# Fitting a nanobody to a PPC domain

The binder covered a varied stretch of a PPC domain-containing protein from Methanomicrobia. A helix and the neighboring strands offered a hydrophobic patch, bordered by exposed arginines and, farther along, a cluster of glutamates. The binder was a nanobody (VHH) of 112 residues.

Target sequence: MSSVFSLSPGRHLLWSPDHGSEIVASIIDLAERLEVRCGTVAAIGALTEATLGFYDQEAHEYRTIEIERPMEIAGLLGNISIRDGRPFLHAHATLADSKGDVMGGHLTRGMVFAAEVHLQELLGTPPVRVHDPNTDLFLWRSGD

Starting nanobody sequence: EVQLVESGGGLVQAGGSLRLSCVASGIGANTDNMAWYRQPPGNERDWVATISGDKTRYADSVKGRFTVSRDNAKNTLYLQMNSLEPEDTATYYCWDFDDQIWGQGTLVTVSS

All structures here were computed, and each change in binding reflects a model's assessment of the predicted interface rather than a measurement. Residues are numbered sequentially along each chain, not by an antibody numbering scheme.

In the starting model, the nanobody's third binding loop, CDR3, supplied most of the contacts, lying across target residues E22, V24, A25, I28, F88 and L89 and reaching R83, R86 and R109. CDR2 met target E66 and E68, while framework R45 formed a salt bridge with target D29. Each mutant was built on the best design so far and compared with it. Mutations always refer to the nanobody.

## CDR3 and the hydrophobic patch

With D98->A in CDR3, the complex was predicted to hold about as well as before. The aspartate had only grazed target R83 and F88, and the alanine still brushed F88. The carboxylate apparently contributed little, and removing it brought no advantage, so the starting design was kept.

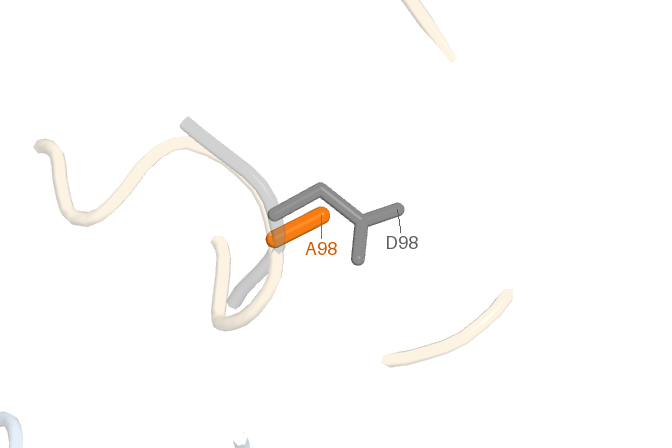
Close-up of D98->A, with no target residue near enough to be drawn; in the close-ups the old side chain is gray, the new one orange and the target's residues blue. Here and below, any dashes link polar atoms that lie close in one sampled model; the text goes by what most predictions agree on, which may be fewer bonds.

The verdict on F97->H/Q100->L, both in CDR3, was a large predicted setback. Binder F97 had rested against target E22 and R109. Binder Q100 had nestled among target V24, F88 and L89 and made a hydrogen bond to the L89 backbone. The mutant could not be placed on the target with confidence, so its contacts were unknown. Histidine offers a smaller, more polar ring, and leucine has no side-chain group for hydrogen bonding. Either change could have been responsible, and both were discarded.

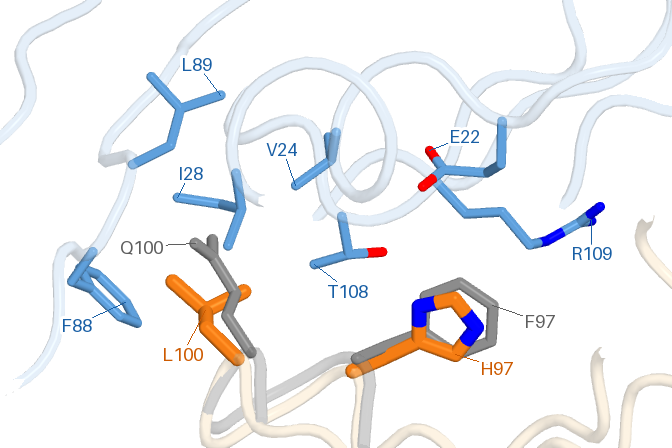
F97->H/Q100->L laid over the earlier design's pose, with target E22, V24, I28, F88, L89, T108 and R109.

If tested, N30->K/D99->N would be expected to fall behind the best design so far. Position 30, in CDR1, had no lasting contact with the target as either residue. In CDR3, D99 had formed a salt bridge with target R83, whereas the neutral asparagine hydrogen-bonded to that arginine and lay against it. Binder K55 also gained contact with target E66, and binder F97 with target T108. The weaker electrostatic attraction may have mattered, but its effect could not be separated from that of the added lysine. The pair was dropped.

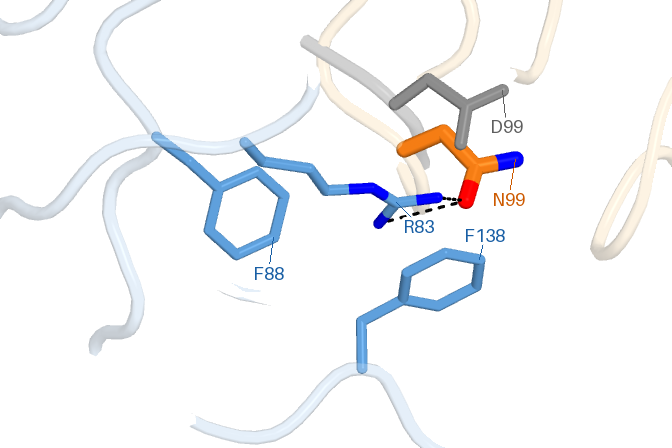
Close-up of D99->N with target R83, F88 and F138.

Owing to D98->W, the modelled complex weakened. Where the aspartate had hardly reached the target, the large indole ring lay against target Y62, T64 and T108. Binder F97 gained contact with target T108 as well, and binder D99 pressed against target R83. These additions did not explain the decline, although fitting so bulky a residue may have strained the loop. More contact did not guarantee a better design, and D98 stayed.

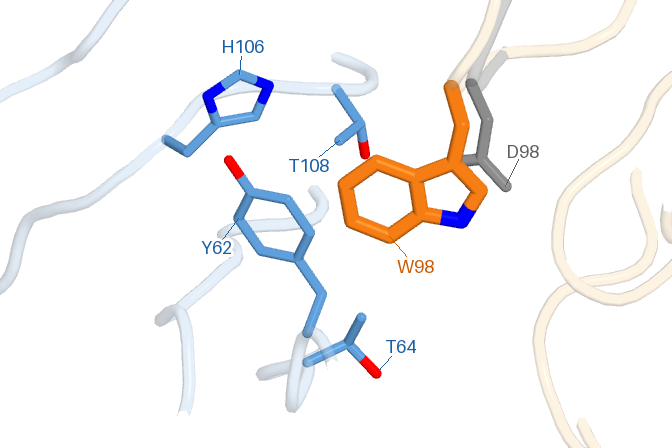
Close-up of D98->W with target Y62, T64, H106 and T108.

For Q100->M, the prediction was a severe setback, with no reliable placement of the nanobody. Methionine is similar to glutamine in length and might seem well suited to target V24, F88 and L89, but it lacks the amide. A backbone polar group within a hydrophobic patch still needs a partner, so the likely cost was the hydrogen bond to target L89. Because this mutation was made alone, it showed that position 100 was sensitive in its own right. Glutamine was retained.

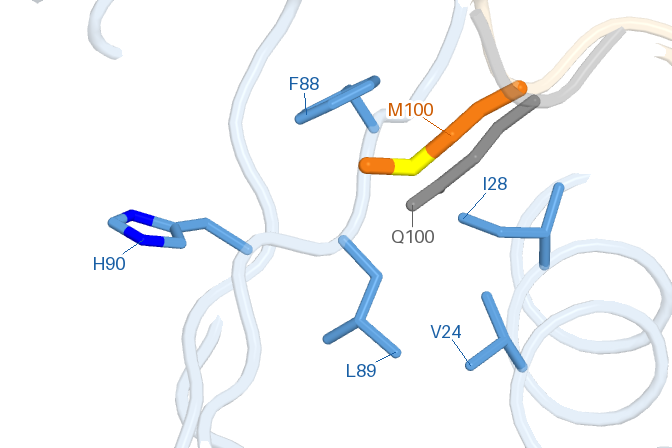
Q100->M superimposed on the earlier design's pose, with target V24, I28, F88, L89 and H90.

## CDR2, the glutamate cluster and accompanying loop positions

In a test, D32->N/R57->Y/D99->N would be expected to come out level with the best design so far. Position 32, in CDR1, stayed without a steady partner. In CDR2, R57 had formed a salt bridge with target E68; tyrosine instead spread across target E49, E68 and R109 and hydrogen-bonded to E66. Binder N99 again made a hydrogen bond to target R83 in place of the salt bridge, and binder N33 gained contact with target T108.

Along the target helix, however, binder R45 lost its salt bridge to D29, binder W95 left I28, and binder W102 left A25. Gains on one side of the interface seem to have offset losses on the other, and the mutant was not adopted.

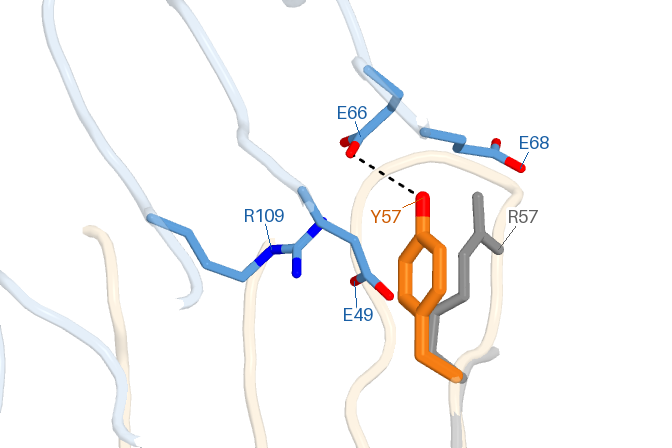
Close-up of R57->Y with target E49, E66, E68 and R109.

As a result of K55->Y/W95->F/I101->D, predicted binding weakened sharply. Binder K55, in CDR2, had lain at the fringe of target E66 and E68. In CDR3, W95 had covered target A25 and I28, and I101 had leaned on target R86. No dependable pose emerged for the mutant. The mutations removed a positive charge near the glutamates, shrank the ring on the helix and replaced a hydrophobic side chain with a charged one. Any of these might have done the damage, and none was kept.

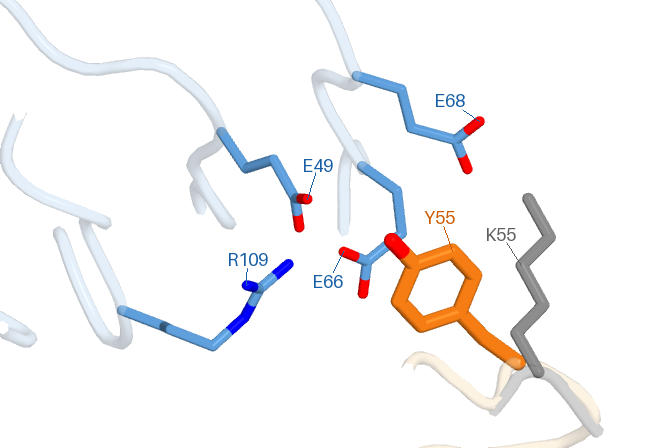
K55->Y laid over the earlier design's pose, with target E49, E66, E68 and R109.

The computed result for T50->Q/Q100->I was a major setback. Binder T50, in CDR2, had only skimmed target R109, and the lack of a credible pose left the new glutamine's contacts unknown. At position 100, branched isoleucine could not supply a side-chain hydrogen bond to the target L89 backbone. This agreed with the methionine result, though a contribution from position 50 could not be excluded. The starting design remained in place.

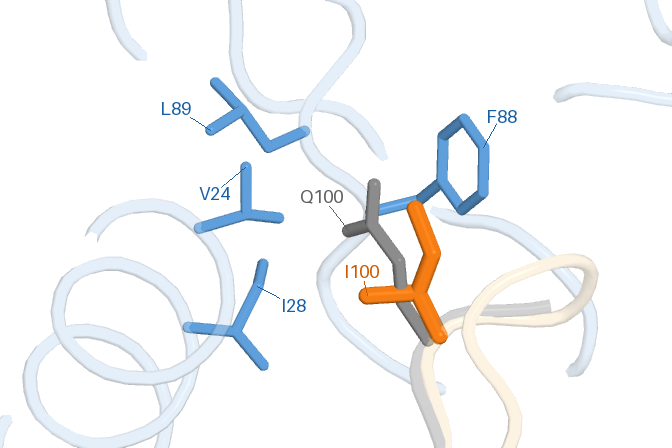
Q100->I superimposed on the earlier design's pose, with target V24, I28, F88 and L89.

Put to the test, T50->Q/R57->V would be expected to trail the best design so far. Longer than threonine, binder Q50 lay against target R109 and hydrogen-bonded to it. The short valine at 57, however, gave up the salt bridge to target E68 and scarcely reached E49 or E68. Unlike the earlier tyrosine, it offered little in exchange for the lost charge, which plausibly outweighed the new hydrogen bond. Both mutations were set aside.

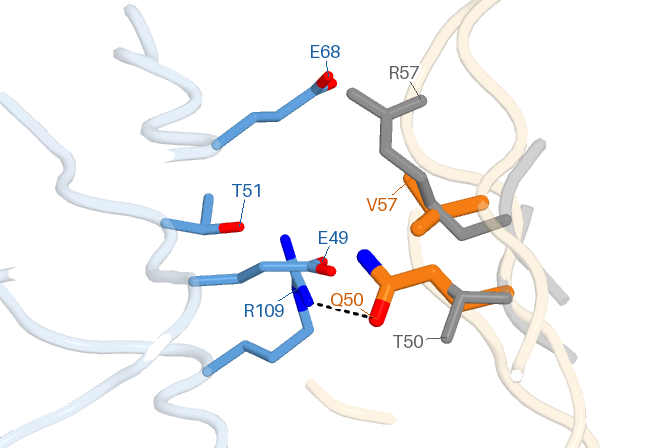
Close-up of T50->Q/R57->V with target E49, T51, E68 and R109.

## Around target R109 and the rim of the interface

Because of F97->K, the complex was predicted to weaken. The phenylalanine ring had lain against target E22 and R109, and the lysine mutant had no trustworthy pose. Although lysine could in principle pair with E22, it would also bring a positive charge beside R109 and remove a flat surface on which an arginine can rest. The ring appeared to be the better fit and was retained.

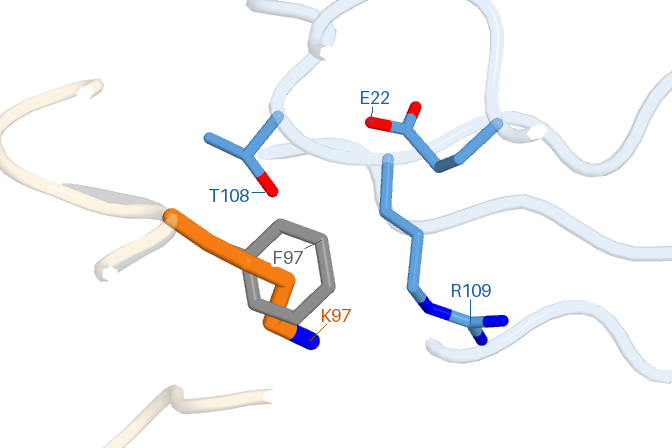
Close-up of F97->K with target E22, T108 and R109.

The prediction for S52->L/R57->K, both in CDR2, was an improvement. Serine's hydrogen bond to target E66 was exchanged for leucine's contact with target R109. Where R57 had paired with target E68, K57 formed salt bridges with both E49 and E68, despite sitting near the like charge of R109. Elsewhere, binder Q100 gained contact with target I28, and binder W102 shifted from target A25 to D29, with which it made a hydrogen bond.

The pair seemed to suit this mixed surface, placing a hydrocarbon against the arginine and an amine between the glutamates. Neither mutation was tried alone, so they shared the credit, and this mutant became the best design so far.

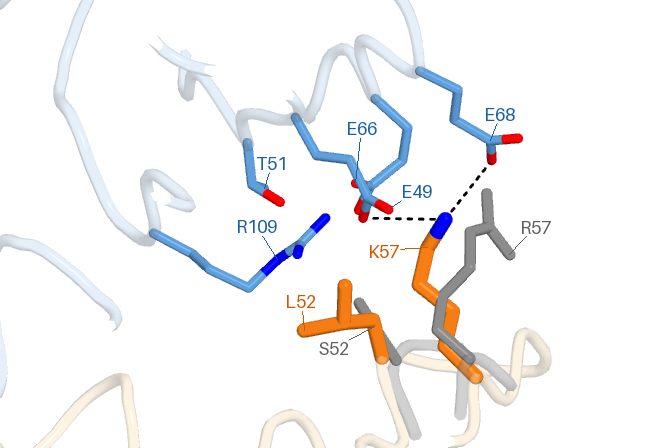
Close-up of S52->L/R57->K with target E49, T51, E66, E68 and R109.

If tested, G28->F in CDR1 would be expected to come out ahead of the best design so far. Glycine, with no side chain, had made no steady contact, whereas phenylalanine reached target H131 and F138. Aromatic rings pack well together, and this one probably helped by extending the interface onto an unused patch. As the only change, it could be credited with the gain, and it was carried forward alongside L52 and K57.

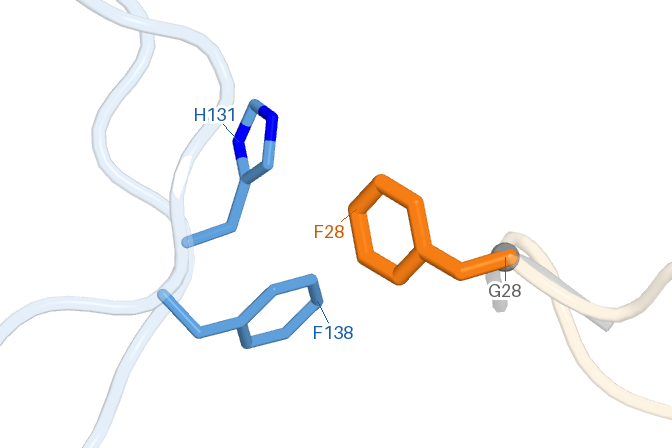
Close-up of G28->F with target H131 and F138.

## CDR3 beside target R83

With D99->P/Q100->R, the modelled complex weakened greatly and could no longer be positioned with confidence. Binder D99 had paired with target R83, while Q100 had sat among target V24, I28, F88 and L89, bonded to the L89 backbone. Proline removes the charge and restricts the loop's shape. Arginine can donate hydrogen bonds, but it would push a longer, charged side chain into a hydrophobic site. Both were plausible causes, and neither was kept.

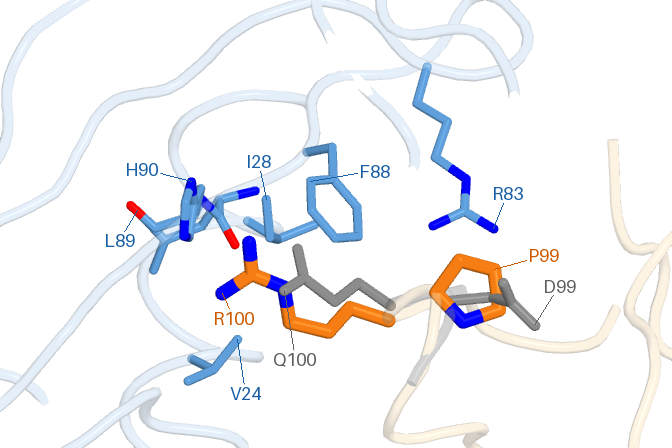
D99->P/Q100->R laid over the earlier design's pose, with target V24, I28, R83, F88, L89 and H90.

The outcome for F97->M/D98->G/D99->Y was a large predicted setback. Binder M97 kept the contact with target R109 but lost that with E22. Binder G98 made a backbone hydrogen bond to target R83, which the aspartate had only grazed, and Y99 lay against R83 in place of the salt bridge. Losing the ring at 97 and loosening the loop with glycine may both have hurt, although the three effects could not be separated. The mutant was discarded.

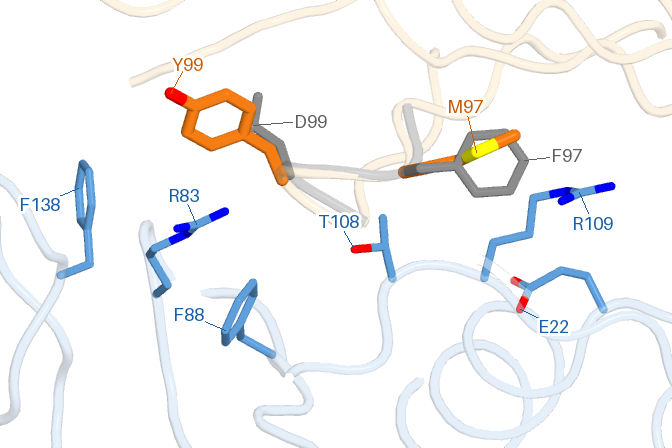
Close-up of F97->M/D99->Y with target E22, R83, F88, T108, R109 and F138.

In a test, D54->T/F97->Y/D99->M would be expected to outperform the best design so far. Position 54, in CDR2, had no steady contact before or after. Tyrosine at 97 preserved the ring against target E22 and R109 and also touched T108. Methionine at 99 lay against target R83 without a salt bridge, and binder K57 gained contact with target R109. A flexible nonpolar chain can lie along an arginine, so the charge at 99 appeared dispensable in this setting. No single mutation could claim the gain, and all three were adopted.

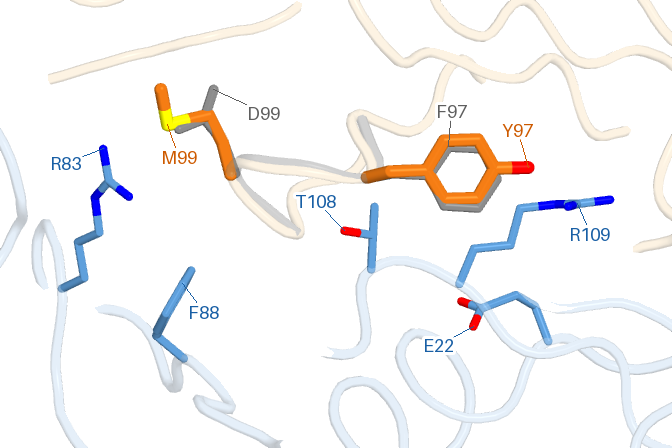
Close-up of F97->Y/D99->M with target E22, R83, F88, T108 and R109.

## The assembled interface

The best design overall carried G28->F/S52->L/D54->T/R57->K/F97->Y/D99->M. It was predicted to bind far better than the starting nanobody, with a confidently modelled interface.

Final nanobody sequence: EVQLVESGGGLVQAGGSLRLSCVASGIFANTDNMAWYRQPPGNERDWVATILGTKTKYADSVKGRFTVSRDNAKNTLYLQMNSLEPEDTATYYCWDYDMQIWGQGTLVTVSS

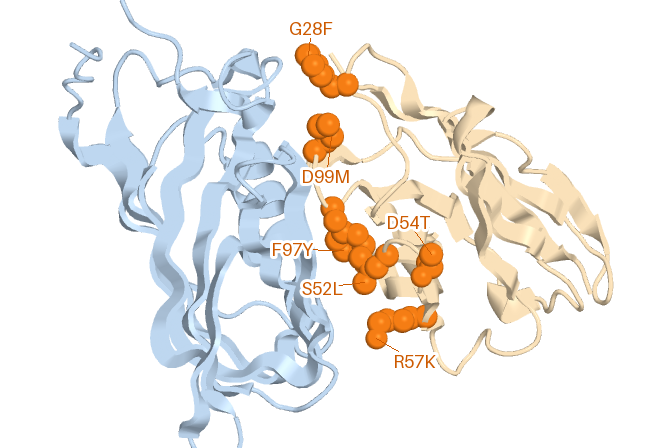
The whole final complex, with the target in pale blue, the nanobody in pale orange and the side chains that differ from the start as orange spheres.

## What the target wants from a binder

Above all, the predictions favored glutamine at binder position 100, packed among target V24, I28, F88 and L89 and hydrogen-bonded to the L89 backbone. Every mutant that replaced it fared far worse, although only methionine was tried alone. They also favored a phenylalanine or tyrosine ring at 97, against target E22 and R109, and phenylalanine at 28, against target H131 and F138.

In CDR2, the favored combination was leucine at 52 on target R109 and lysine at 57 between target E49 and E68, with binder K55 also pairing with E68 in the final model. Binder W95 on the helix, I101 on target R86, and R45 and W102 on target D29 completed the main contacts, though none was probed individually. Position 99 could be methionine, at least in company with T54 and Y97.

The predictions argued against purely hydrophobic or charged replacements at 100, lysine at 97 and a bulky ring at 98, and less directly against a short side chain at 57. Like charges remained close together at binder E1 and target D84, binder E44 and target D18, and binder K57 and target R109, and whether relieving them would help was left unresolved.